A binder at this site on YhcF, a GntR-family transcriptional regulator from Dermacoccaceae, faces a surface made largely of loops, where nonpolar side chains lie among acidic and basic ones. It must cover the former without burying the latter unpaired. All structures and outcomes described here came from computational prediction, and none was measured.

Target sequence: MFIPQRNAAVAGENAKVFTIDRESAQPTYEQICDQVAEGVRAGDFVVGSKLPTVRGLAADLRIAPGTVAKAYTELERSGLIVTRGRAGTFICAGQDTAAEELERAARELVVRVRRWNPARADVLAVVEQALKQDGIN

Starting nanobody sequence: EVQLVESGGGLVQPGGSLRLSCVGSGRDLSFYPLGWYRQAPGQEPEFLARINNGGRAKYADSVKGRFTISRDLAKSTVYLQMDYLKPEDTAVYYCNAINMFSGENAWGQGTQVTVSS

Predicted structure:
């Protein structure tokens, strides 16, 4: 039997494919963001590569276009993509940058909690506990 | 919606070389992992090589060192350079693109490679 249309996994090799886990507590748009970010880090996307349109990606993932739009907005805010109007959406140069994202997130945390004047040690302990809860080493 | 057409197959003597081409249309190939498979009569399809969106290649052990995958995105083309061909390489060779977002595969119709004296 000759079946060339089978999934590549049938031939003993797996290509990276996006997955959406609707059972996860993580919002769908964050799952998209994480997988794009990982694809950039792993070299699955080259800088300057074009991403699908919001509607195209929504159709491919079988999710609402508004969810994809939110993911693209967050990815652009974080510097991983840039939108050029009708020309499309592209993987961006210069995101090296788990360190830059970490720094930005840390600044946001400080801004949000500053008005309650928390002790430095308390802030650090809470962050440490959150890292343990999510299994971050 | 990605359409793939292979070419470059033919008859070649053992020890010879051949370059296969696969032209894609319908969508921008830069989003798609692109690969080559082969199937001999009565056998299961065999993975040969894949090039990811970032241009990194991986190979099956059976062809490592003899086969080279490459691509030219401006021409919407993926290539398989095959060197030191053996009679065991005789098969129909298929080009593949994977929509990494939906998980759906596109396949060409195949091109015959025959390695024989």
């Amino acid at each position: 039997m000759f079946i060339p249309q089978r999934n590549a996994a049938v031939a003993g090799e797996n290509a990276k494919v996006f997955t959406i886990d609707r059972e996860s507590a993580q919002p769908t748009y964050e799952q998209i963001c994480d997988q794009v970010a990982e694809g950039v880090r792993a070299g699955d996307f080259v800088v300057g590569s074009k991403l699908p349109t919001v509607r195209g990606l929504a159709a491919d993932l079988r999710i609402a276009p508004g969810t994809v739009a939110k993911a693209y907005t967050e990815l652009e805010r974080s510097g991983l993509i840039v939108t050029r109007g009708r020309a499309g959406t592209f993987i961006c140069a210069g995101q090296d940058t788990a360190a830059e994202e970490l720094e930005r997130a840390a600044r946001e945390l400080v801004v949000r909690v500053r008005r309650w004047n928390p002790a430095r040690a308390d802030v650090l302990a809470v962050v440490e506990q959150a890292l343990k809860q999510d299994g971050i080493n | 919606e990605v359409q793939l057409v292979e070419s470059g197959g033919g008859l070649v003597q053992p020890g010879g070389s051949l370059r296969l081409s696969c032209v894609g249309s319908g969508r921008d190939l830069s989003f798609y992992p692109l690969g080559w498979y082969r199937q001999a009569p009565g056998q299961e399809p065999e993975f040969l090589a894949r090039i990811n969106n970032g241009g990194r290649a991986k190979y099956a052990d059976s062809v490592k060192g003899r086969f080279t995958i490459s691509r030219d995105l401006a021409k919407s083309t993926v290539y398989l350079q095959m060197d030191y061909l053996k009679p065991e390489d005789t098969a129909v060779y298929y080009c593949n693109a994977i929509n990494m977002f939906s998980g759906e595969n596109a396949w060409g119709q195949g091109t015959q490679v025959t390695v024989s004296s």

Residues are numbered sequentially along each chain, without an antibody numbering scheme. All changes were made in the binder, and each candidate was built from and compared with the best design so far.

The first candidate was R27->H + G54->R + N105->E. In CDR1, R27 had formed a salt bridge with target D60; in CDR2, G54 had a backbone hydrogen bond with target D44; and in CDR3, N105 had grazed target R6, N7 and A8. The candidate came out far behind in the prediction, with no reliable binding mode. Arginine may have crowded the close backbone approach at 54, although the changes were not separated.

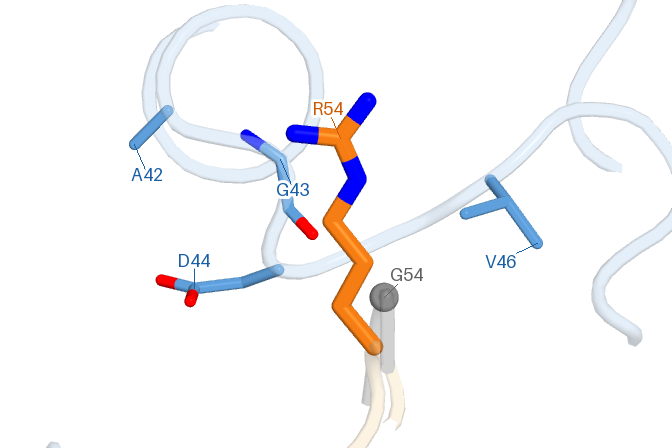
G54->R near target A42, G43, D44 and V46, with the old side chain gray, the new one orange and target residues blue. Each close-up shows one of several predicted models, with close polar atoms joined by dashes; the discussion ignores those that don't recur across predictions.

F31->L + G103->N altered a CDR1 ring that lay against target K50, L51 and P52, and a CDR3 glycine that brushed target N7 and V17. The modelled interface deteriorated sharply, leaving the binder's placement uncertain. Leucine may have covered too little surface, or the loop may have needed glycine's flexibility.

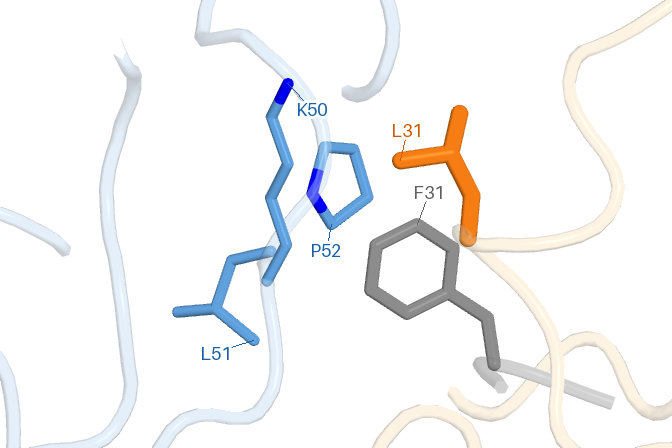
F31->L beside target K50, L51 and P52.

Next came M100->F + G103->T. In CDR3, M100 had rested on target F18 and F45 and shared a backbone hydrogen bond with F18, while G103 made only glancing contact. This pair fell far behind in the prediction and yielded no dependable complex. G103 had now been replaced in both this and the previous candidate, suggesting a backbone constraint without proving one.

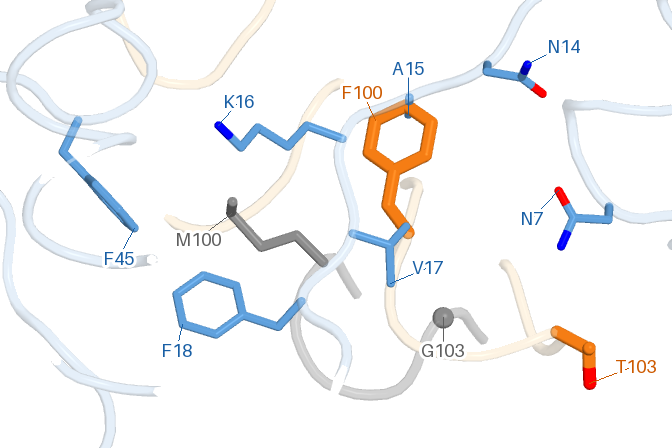
M100->F + G103->T overlaid on the earlier pose, near target N7, V17, F18 and F45.

S30->K replaced a CDR1 serine that scarcely reached target K50. The modelled interface deteriorated greatly, and no clear orientation emerged. Repulsion between neighboring lysines was a plausible cause.

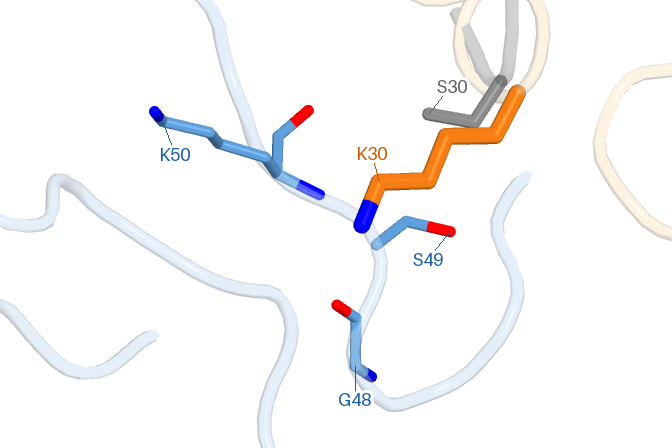
S30->K overlaid on the earlier pose, near target G48, S49 and K50.

In D28->N + F101->P, the CDR1 aspartate had lightly touched target K50, and the CDR3 phenylalanine had nestled against target F18, F45, P52, L57 and D60. The prediction put this candidate far behind and could not place it reliably. Proline probably left the nonpolar patch uncovered and constrained the loop, though losing a negative charge near K50 may also have mattered.

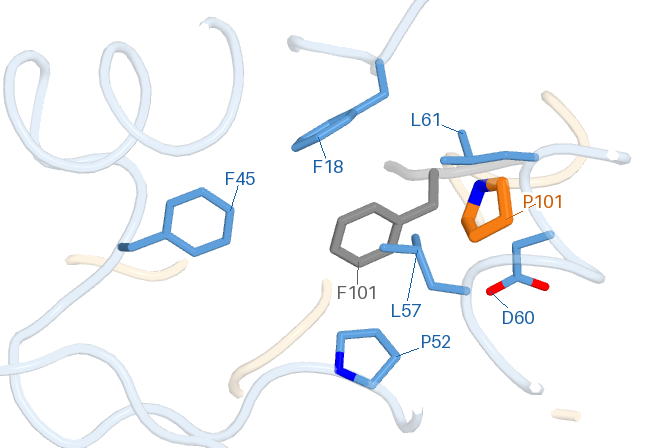
F101->P overlaid on the earlier pose, among target F18, F45, P52, L57, D60 and L61.

S102->D changed a CDR3 serine lying against target D60. A large deterioration of the modelled interface followed, with no settled binding mode. Bringing two carboxylates together was the likely penalty.

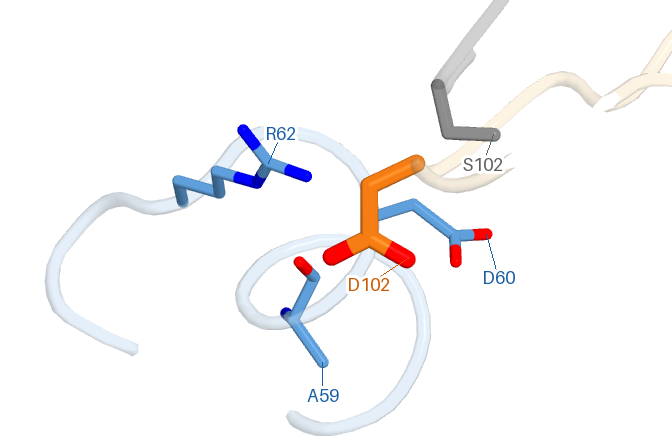
S102->D overlaid on the earlier pose, near target A59, D60 and R62.

R50->A + N53->D acted on CDR2, where R50 had paired with target E13 and leaned on A15, and N53 had skimmed target D44 and F45. It came out far behind in the prediction, without a trustworthy pose. Either removing the salt bridge or placing an acid beside D44 could have been responsible.

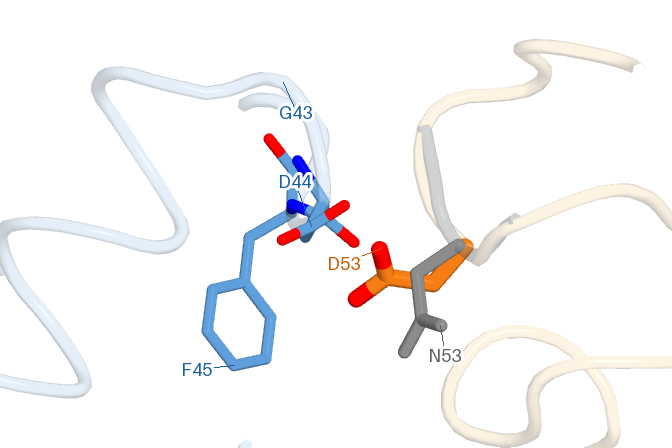
N53->D overlaid on the earlier pose, near target G43, D44 and F45.

F31->W + N53->M + M100->F revisited the binder residues facing target K50 to P52, D44 and F45, and F18 and F45, respectively. The modelled interface improved, and this became the best design so far. W31 kept the contacts of F31, and M53 now packed against target D44 and F45. F100 retained its predecessor's contacts and also reached target K16 and V17, while binder F101 lost contact with target D60. Fuller nonpolar coverage probably helped, but no single change could be credited. Since F100 was acceptable here, its earlier setback may have reflected the accompanying G103->T.

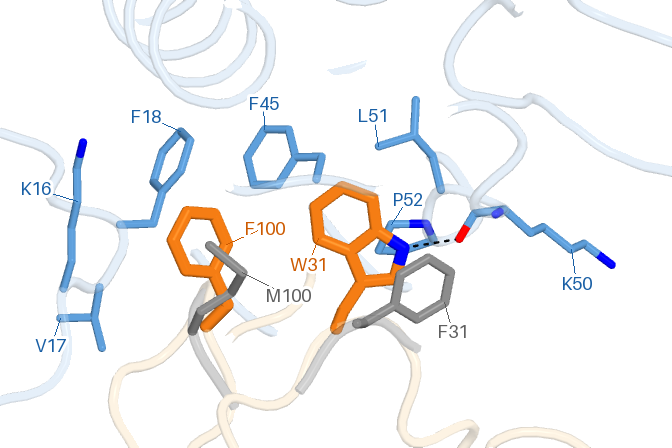
M100->F and F31->W with target K16, V17, F18, F45, K50, L51 and P52.

W31->N + N99->L replaced the tryptophan on target K50, L51 and P52, and a CDR3 asparagine hydrogen-bonded to target D60. The candidate landed far behind in the prediction, its placement unresolved. Putting a small polar group on a largely nonpolar patch and a hydrocarbon beside a carboxylate may have mismatched both sites.

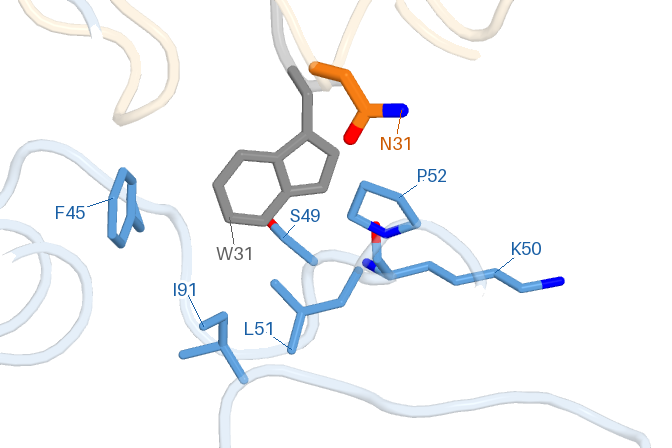
W31->N overlaid on the earlier pose, near target F45, K50, L51 and P52.

G54->A added a methyl group to the residue whose backbone bonded to target D44. The candidate came out about level in the prediction and was not carried forward. The hydrogen bond survived, and alanine packed against target D44, F45 and V46. There was apparently room for a methyl, but little reward.

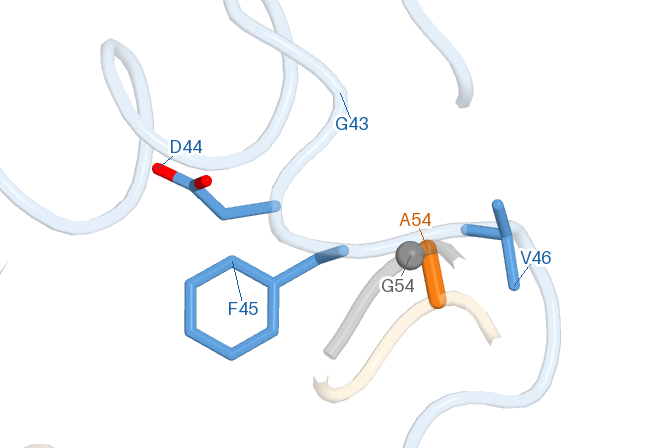
G54->A beside target G43, D44, F45 and V46.

R27->G + N52->R changed the arginine paired with target D60 and a CDR2 asparagine hydrogen-bonded to target D44. This candidate came out far ahead in the prediction and became the best design so far. G27 made no lasting contact, whereas R52 formed a salt bridge with target D44, hydrogen-bonded to the K16 backbone and packed against both residues. Arginine's reach and charge offered a plausible explanation, although a freer CDR1 could have contributed. The R27 salt bridge was dispensable in this setting.

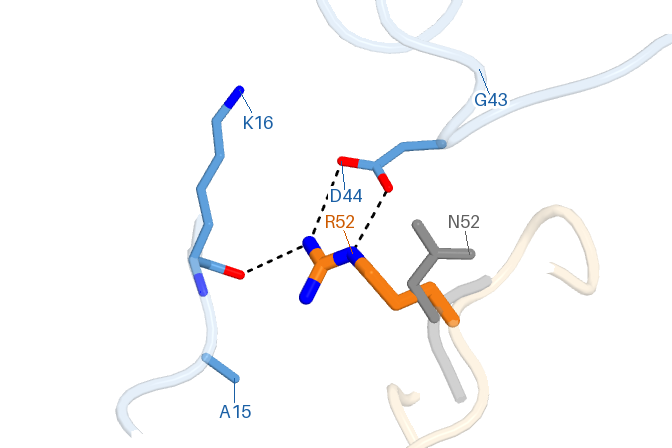
N52->R with target A15, K16, G43 and D44.

By the time D28->W + F100->L was tried, D28 had a salt bridge with target K50, and F100 lay on target V17, F18 and F45, with its backbone bonded to F18. The modelled interface deteriorated severely, and no convincing complex remained. The lost charge pair, tryptophan's bulk or a poorer fit of branched leucine could each have contributed.

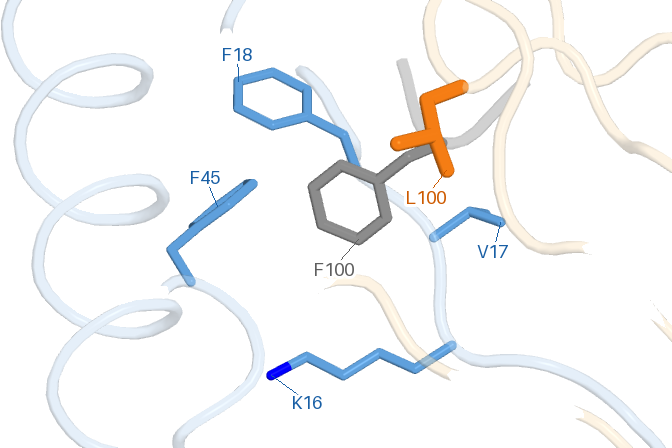
F100->L overlaid on the earlier pose, near target K16, V17, F18 and F45.

P33->L replaced a CDR1 proline that had no consistent target contact. The modelled interface improved, making this the best design so far. Leucine only brushed target A15, K16 and V17, so contacts did not readily explain the gain; releasing proline's backbone constraint was one possibility.

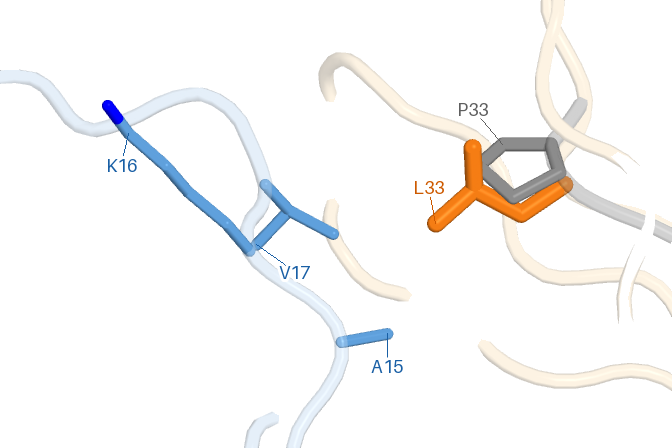
P33->L near target A15, K16 and V17.

G54->R was then tried alone, at the glycine still backbone-bonded to target D44. It finished far behind in the prediction. R54 packed against target G43, D44 and V46, but the backbone bond was gone. Elsewhere, binder D28 lost its salt bridge with target K50, and binder W31 left target L51 and P52 for F45 and a hydrogen bond to the K50 backbone. Binder L33 settled against target A15. Given that alanine had been tolerated, arginine's bulk probably shifted the binder.

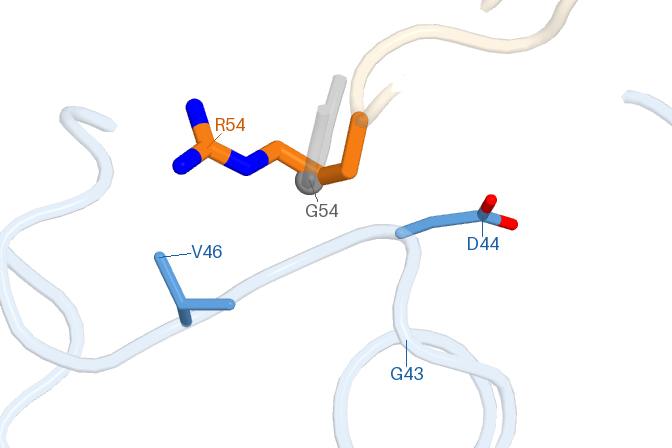
G54->R beside target G43, D44 and V46.

W31->F + F100->M restored the starting residues at the positions covering target K50 to P52 and target V17, F18 and F45. The modelled interface deteriorated steeply, with no reliable pose. Because the starting design had accommodated both residues, the intervening changes may have made it more dependent on one or both larger side chains.

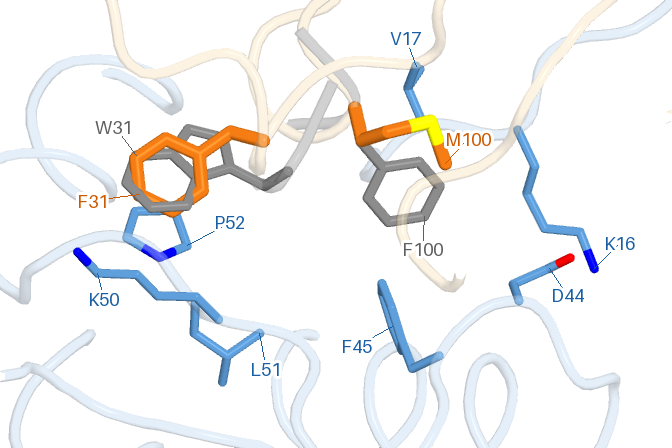
F100->M and W31->F overlaid on the earlier pose, near target V17, F18, F45, K50, L51 and P52.

The best design overall carried R27->G + F31->W + P33->L + N52->R + N53->M + M100->F. It came out far ahead of the start in the prediction, with a confidently modelled interface.

Final nanobody sequence: EVQLVESGGGLVQPGGSLRLSCVGSGGDLSWYLLGWYRQAPGQEPEFLARIRMGGRAKYADSVKGRFTISRDLAKSTVYLQMDYLKPEDTAVYYCNAINFFSGENAWGQGTQVTVSS

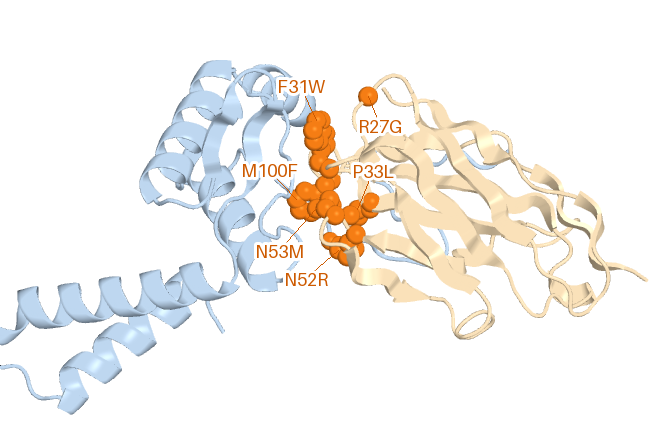
The final complex, with the target pale blue, the binder pale orange and side chains differing from the start as orange spheres.

Taken together, the predictions favored broad nonpolar coverage: binder W31 on target K50 to P52, F100 on V17, F18 and F45, F101 on F18, P52 and L57, and M53 on D44 and F45. Around this core they favored complementary charges, with binder D28 facing target K50, R50 facing E13, R52 facing D44 and E104 facing R62, plus a hydrogen bond from binder N99 to target D60. Backbone bonds from binder 54 to target D44 and from binder 100 to target F18 persisted, as did framework packing by P45, Y94 and W107 on target F2. Binder position 54 suited glycine or alanine, and leucine was preferred to proline at 33.

The clearest changes to avoid, each tested alone in the prediction, were lysine at 30, aspartate at 102 and arginine at 54. Shrinking the aromatic residues, introducing an acid at 53 and replacing G103 also accompanied large setbacks, but only in combinations, so their individual costs remained uncertain.